User: What is the target?

Advisor: It is the toxin CcdB from Campylobacterota.

Target sequence: MAQFDVYPNPNESSAALFPYLVDITNPLHDDLKLRVVVPLCSDGAAIRHLNPIFTIEGKAVYLSVMDIAGVPASLLSKAPVANLSEKHSEIIDAIDFLLNGF

User: The starting minibinder is: SKLDIDSDDPDDKLMAAALKAQVLRFAMEEFSEEERERFRKKFDKEFMKRIVERLEEEGFDLKNIETLFSPEFLKKLFEIIMELIYN

The two are predicted to dock like this:
């Protein structure tokens, strides 16, 4: 697993709204029982903050930084379906917006 | 070392953002309307610095992502938020 890999959301109860998770775990944190993920949301109206839009498997999805979470690495057992490293600056900018907005 | 929410270090920024997201999620999902109104009136950068200070006084390592996921941490975080919005 690599930083910015995109995984199917393994939680069926949330997958309709959040079809994917983006792994943003810093690669220097090699000791990984947990990964830091941000869900990709299918509904842009549900997002309260700056929400970059990406195309994953032909679908428009929105980065939901407010839902940043740690998950067990074992939940990311499927192969990633994409990698967003080319969009890393947009992801970092959204995190900065969350951090600096009061 | 302590977490600095004003740091330019990318790792500190990620951890500070993750902590802030946890605080905001409590406010959105767990608070009553009265508690949310108290929170809105007090929520600023100093409020976040106070939370960091209180958690580190309790011995949590806020530079370790596993800390932010633990049940003990989440329980203490909620207690600290409640103390701050009522005092």
């Amino acid at each position: 697993m690599a930083q910015f890999d995109v995984y199917p959301n393994p939680n069926e109860s949330s997958a309709a709204l959040f079809p994917y998770l983006v792994d943003i775990t810093n690669p220097l944190h090699d000791d990984l029982k947990l990964r830091v993920v941000v869900p990709l949301c299918s509904d842009g109206a549900a997002i309260r903050h700056l929400n970059p839009i990406f195309t994953i498997e032909g679908k428009a999805v929105y980065l939901s930084v407010m839902d940043i979470a740690g998950v067990p690495a074992s939940l990311l057992s499927k192969a990633p379906v994409a990698n967003l490293s080319e969009k890393h600056s947009e992801i970092i900018d959204a995190i900065d917006f969350l951090l600096n907005g009061f | 070392s302590k977490l600095d929410i004003d740091s330019d270090d990318p790792d500190d920024k990620l951890m500070a953002a993750a902590l802030k997201a946890q605080v905001l999620r409590f406010a959105m999902e767990e608070f009553s309307e009265e508690e949310r109104e108290r929170f809105r009136k007090k929520f600023d950068k100093e409020f976040m610095k106070r939370i960091v200070e209180r958690l580190e006084e309790e011995g949590f390592d806020l530079k370790n992502i596993e800390t932010l996921f633990s049940p003990e941490f989440l329980k203490k975080l909620f207690e600290i938020i409640m103390e701050l919005i009522y005092n």

Where does it sit?

Advisor: It covers the target's C-terminal helix and tail, from Ile95 to Phe102, and nearby strands and loops that include Asn26, Val36, Met66 and Ile68. All structures and binding outcomes here are computed, not measured.

User: If R25L went into the binder's first helix, would the complex be more or less stable?

Advisor: Far less stable, by prediction. Binder Arg25 hydrogen-bonds to the backbone of target Met66 and Ile68. Leucine's side chain cannot donate such bonds, which may be why the variant finds no reliable placement. The starting design remains the running best.

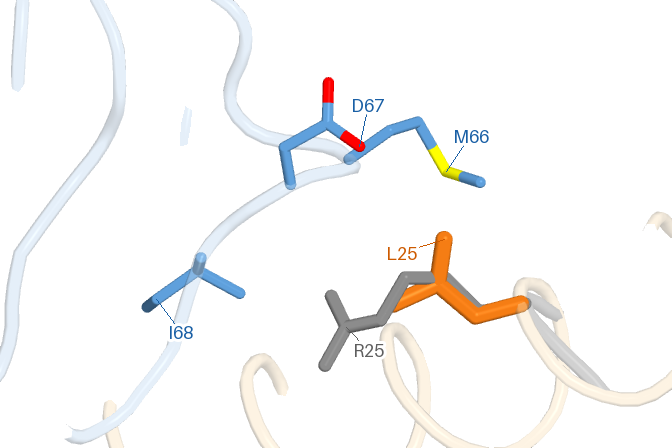
R25L laid onto the earlier pose near target Met66, Asp67 and Ile68, with the old side chain gray, the new one orange and target residues blue. Here and below, any dashes link polar atoms that lie close in one sampled model; some don't hold up in repeat predictions, and the text doesn't count them.

User: Does E30K leave binding intact?

Advisor: Yes, and predicted binding improves, so this becomes the running best. Neither residue at this first-helix position keeps contact with the target. Binder Ala17 gains contact with target Leu99, but the link to the charge reversal is unclear.

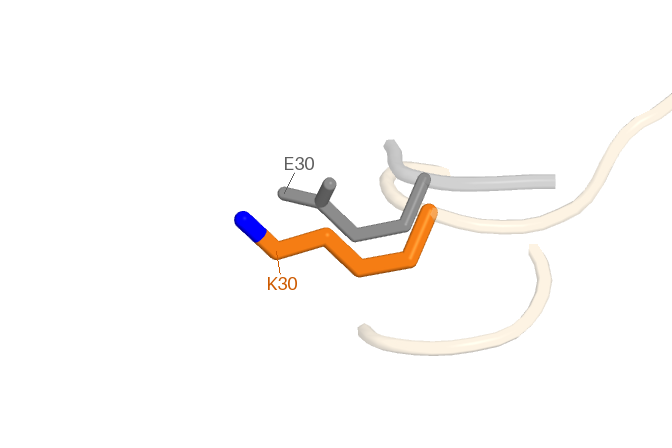
E30K, with no target residue close enough to draw.

User: Would K20S be a step backward?

Advisor: Yes, a large predicted one, so lysine stays. From the first helix, binder Lys20 hydrogen-bonds to the backbone of target Leu98, Leu99 and Gly101 and rests against Leu98 and Phe102. Serine is probably too short to reach the carbonyls at that helix end, and the variant has no dependable pose.

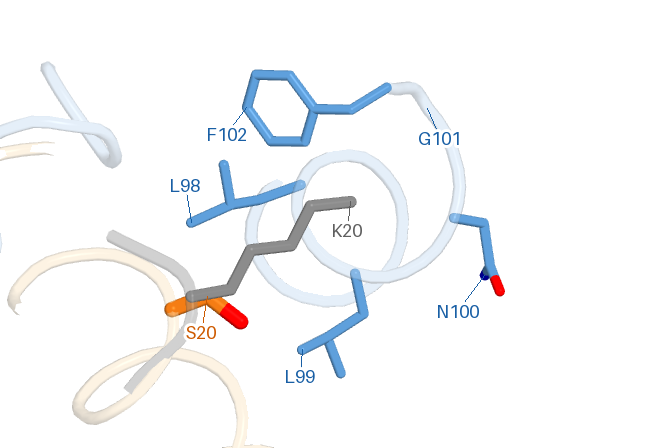
K20S beside target Leu98 through Phe102.

User: Would K13M, in the same helix, make the complex more or less stable?

Advisor: Much less stable in the model, with no clear docking position, so it is dropped. Binder Lys13 forms a salt bridge with target Asp96 and leans on Leu99. Methionine has similar reach but no charge, suggesting that the ion pair matters.

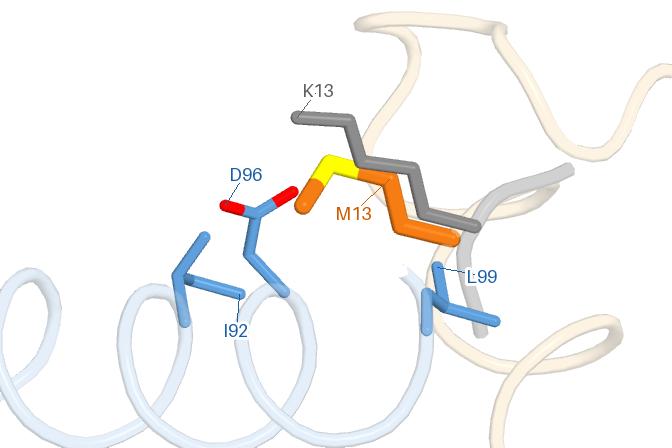
K13M near target Ile92, Asp96 and Leu99.

User: Does binding survive A18T?

Advisor: Yes, it is predicted to be essentially unchanged, and the running best stands. Binder Ala18, also in the first helix, only grazes target Ile68. Threonine makes fuller contact, perhaps offset as binder Lys13 fits less closely against target Asp96 and binder Ala17 loses target Leu99.

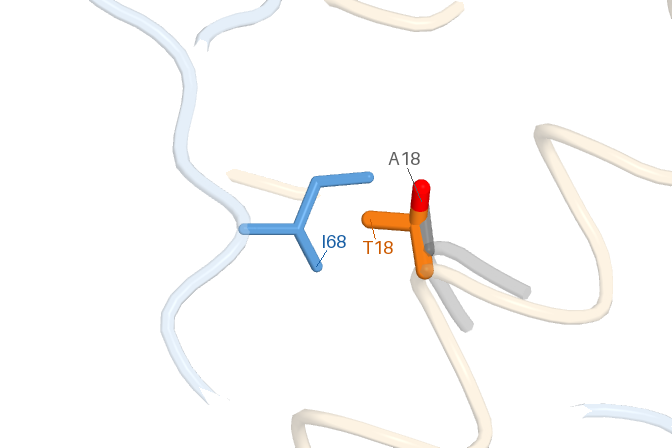
A18T beside target Ile68.

User: Would A18I set the binder back?

Advisor: No, it is a large predicted step forward and the new running best. Isoleucine reaches both target Val36 and Ile68, apparently filling hydrophobic space that alanine leaves open. The gain comes despite looser contact of binder Asp11 with target Asn26 and of binder Lys13 with target Asp96.

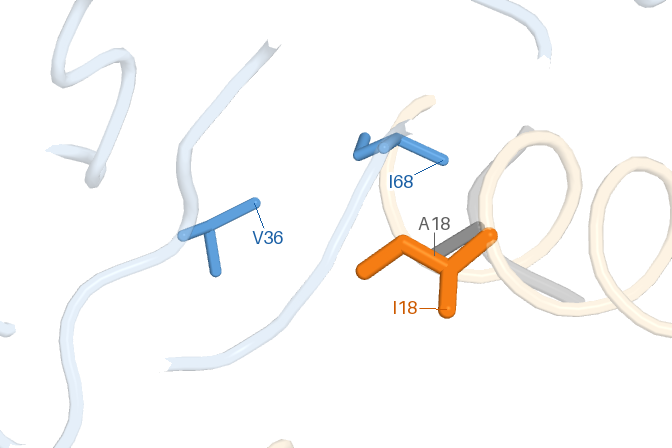
A18I beside target Val36 and Ile68.

User: Is the complex more or less stable with I18V?

Advisor: Less stable, as computed, so isoleucine stays. Valine keeps target Ile68 but loses Val36, and new contacts from binder Leu14 to target Val36 and binder Met28 to target Arg48 do not compensate. Threonine also misses Val36, so isoleucine's extra reach seems to count.

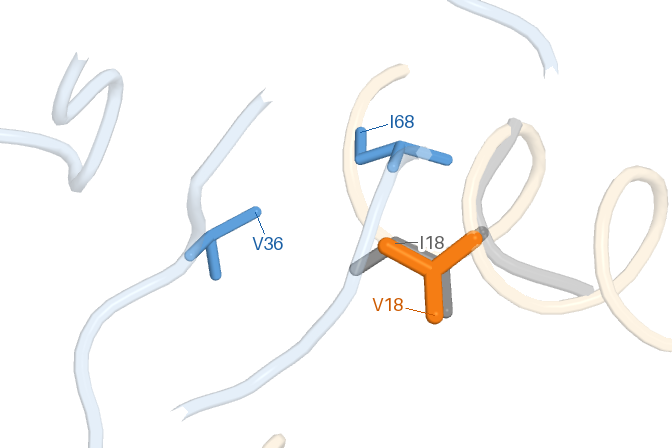
I18V beside target Val36 and Ile68.

User: Does R25E preserve binding?

Advisor: No, predicted binding suffers badly, and arginine stays. Glutamate loses the bonds to target Met66 and Ile68 and holds no lasting contact, although binder Asp11 settles against target Asn26. Like leucine, it offers backbone carbonyls no donor, so polarity alone appears insufficient.

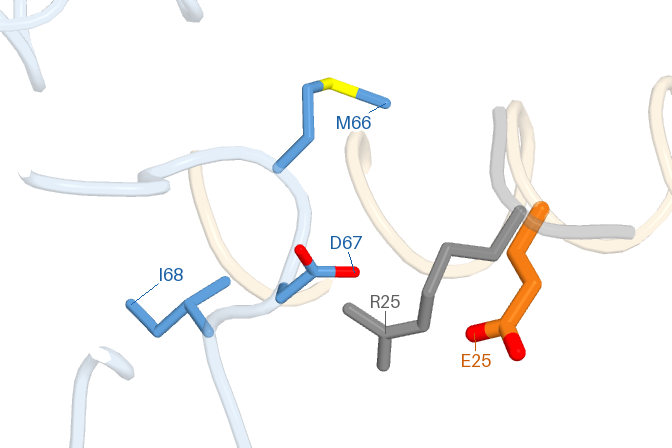
R25E near target Met66, Asp67 and Ile68.

User: Would F78K be a step backward?

Advisor: No, a modelled step forward, and it joins the running best. This position in the binder's fifth helix has no persistent target contact with either residue, so the contacts do not explain the gain.

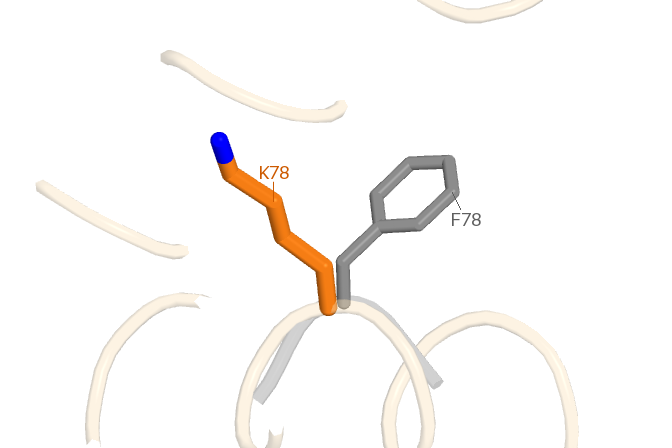
F78K, with no target residue within drawing range.

User: Would D44V leave the complex more or less stable?

Advisor: Less stable, the prediction says, and it is not kept. Binder Asp44, in a loop, brushes target Phe102. Valine instead meets Leu99 and Asn100, and the pose shifts. Binder Leu14 gains target Ile24, Thr25 and Asn26, but binder Lys13 and Ala17 both lose target Leu99, and the salt bridge to Asp96 breaks. The new packing seems a poor trade.

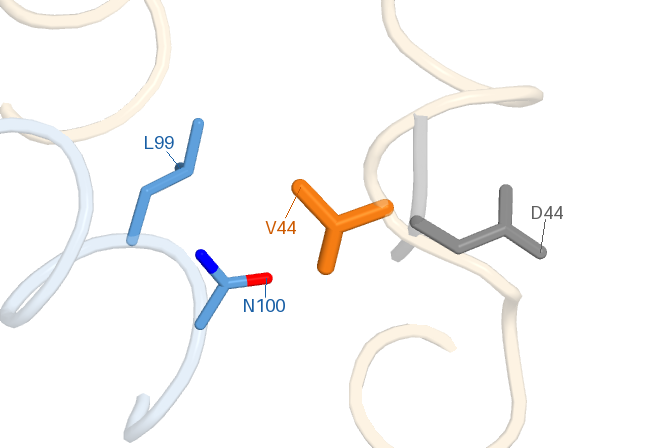
D44V near target Leu99 and Asn100, with the old binder laid onto the new pose.

User: Does D11S leave binding intact?

Advisor: No, it impairs predicted binding, so the running best stands. Binder Asp11, in the first helix, hydrogen-bonds to target Asn26, whereas the shorter serine only skims Asn26 and His29. That lost bond plausibly outweighs a new contact between binder Ile65 and target Leu34.

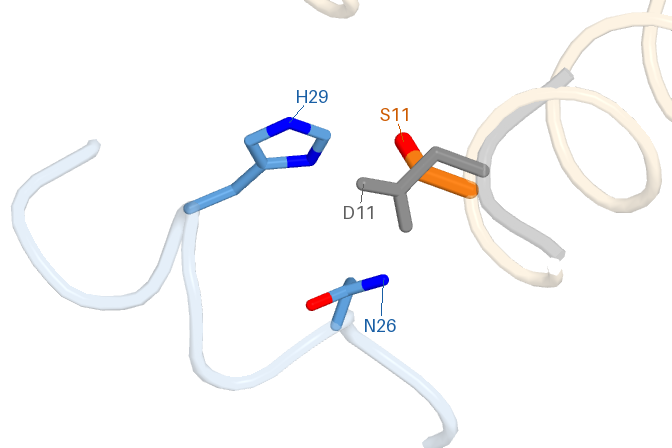
D11S near target Asn26 and His29.

User: Is A16F a step backward?

Advisor: Yes, modelled binding worsens, and alanine stays. At this first-helix position, phenylalanine turns a glancing touch on target Leu99 into firm contact. The contacts do not explain the decline, but more packing is evidently no guarantee.

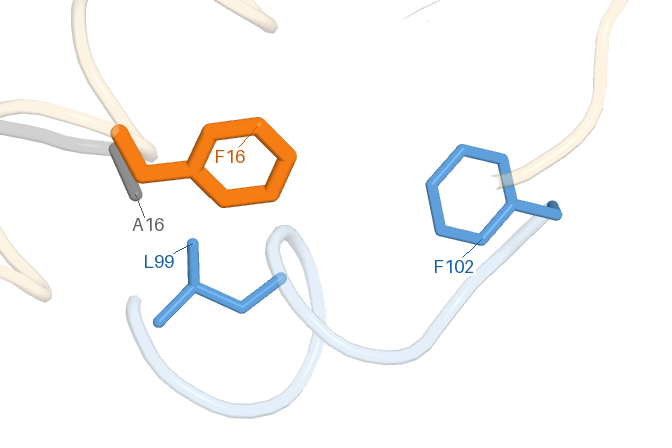
A16F near target Leu99 and Phe102.

User: With A17L next door, is the complex more or less stable?

Advisor: Far less stable by prediction, so it is discarded. Binder Ala17 already sits against target Leu99, and the leucine variant has no convincing pose. The space may be too tight for a larger side chain.

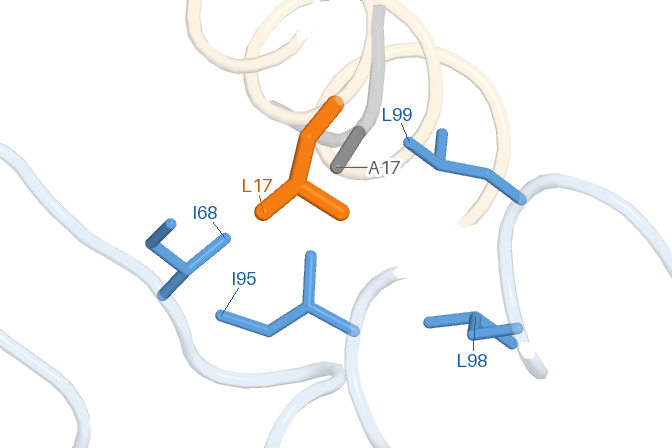
A17L among target Ile68, Ile95, Leu98 and Leu99.

User: Does binding hold up with K13P?

Advisor: No, it is predicted to weaken sharply, and lysine stays. Proline loses the salt bridge to target Asp96 and scarcely reaches Leu99. Binder Lys20 gains contact with that leucine, but binder Asp11 loses its bond to target Asn26. Lost charge is the likely cause shared with methionine, and proline may also distort the helix.

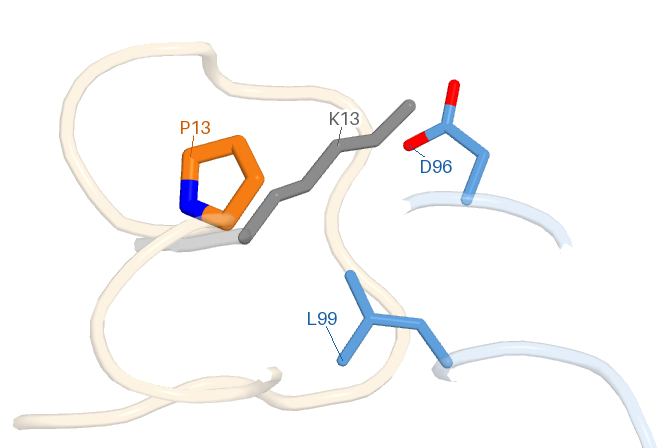
K13P near target Asp96 and Leu99.

User: Would E66F set the binder back?

Advisor: Yes, computed binding worsens, so glutamate stays. Both residues lie against target Leu34 from the binder's fourth helix, and binder Ile65 now touches Leu34 too. The contacts give no clear reason, though an aromatic ring may suit this spot less than a flexible polar chain.

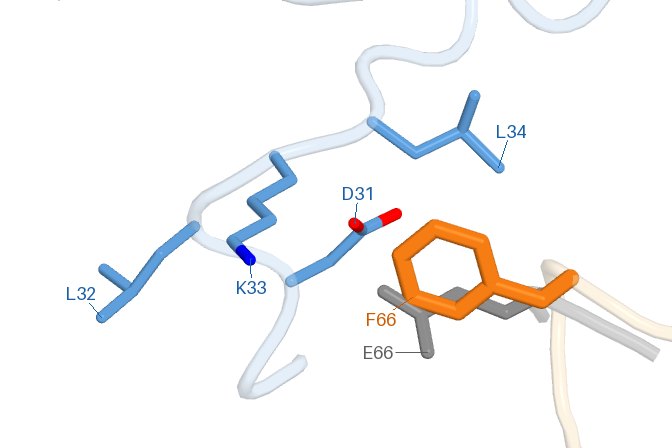
E66F beside target Asp31 through Leu34.

User: If D11S/I65P/T67V went in together, would the complex be more or less stable?

Advisor: More stable in the prediction, making this the running best. Binder Ser11 rests against target Asn26 without aspartate's hydrogen bond. In the fourth helix, Pro65 keeps isoleucine's contacts with target Leu32 and Val36 and adds His29, while position 67 stays off the interface. Binder Lys63 gains a backbone hydrogen bond to target His29, and binder Leu14 gains target Ile24 and Val36. Since D11S alone is unfavorable, the gain presumably involves the other mutations, but neither can be credited separately.

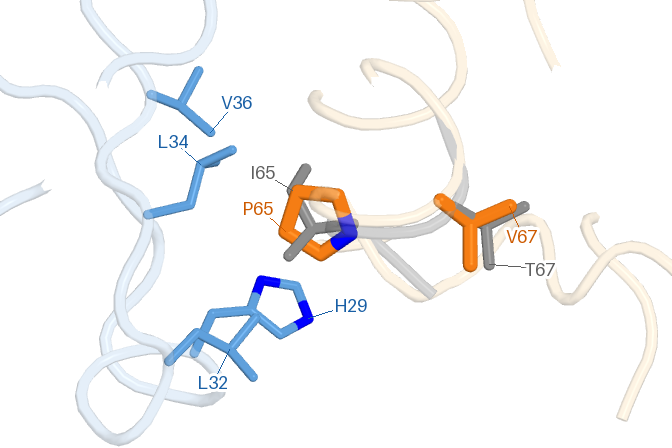
I65P/T67V with target His29, Leu32, Leu34 and Val36.

User: Which design is best overall?

Advisor: The one carrying D11S/A18I/E30K/I65P/T67V/F78K, predicted to bind far better than the start, with a confidently modelled interface.

Final sequence: SKLDIDSDDPSDKLMAAILKAQVLRFAMEKFSEEERERFRKKFDKEFMKRIVERLEEEGFDLKNPEVLFSPEFLKKLKEIIMELIYN

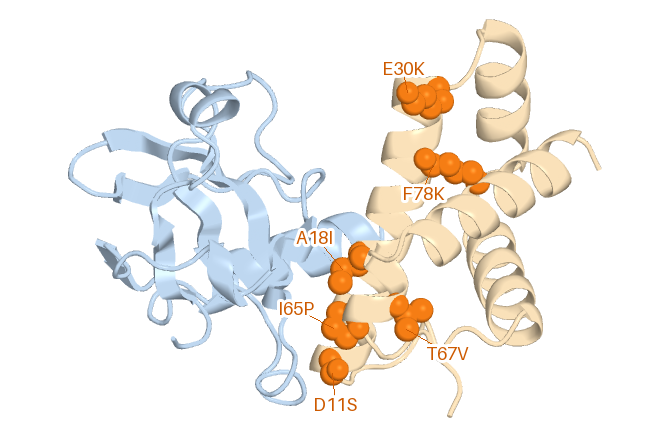
The whole final complex, with the target pale blue, the binder pale orange and side chains that differ from the start as orange spheres.

User: What does this target want from a binder?

Advisor: The predictions favor a first helix with long, positively charged side chains: Lys13 for target Asp96, Lys20 for the backbone around target Leu98 to Gly101, and Arg25 for the backbone of target Met66 and Ile68. Between them, they favor small alanines at binder positions 16 and 17 and an isoleucine at 18 that spans target Val36 and Ile68.

Around that core, binder Phe43, Lys45 and Met48 surround target Phe102, though these are not varied. Binder Pro65, Glu66 and Phe69 cover the region of target His29, Leu32, Leu34 and Val36. Lysines at binder positions 30 and 78 are favored without a direct contact to explain why.

The predictions argue against replacing the three charged anchors, shortening Ile18, adding bulk at 16 or 17, swapping Asp44 or Glu66 for hydrophobic residues, and giving up Asp11's hydrogen bond with no accompanying change.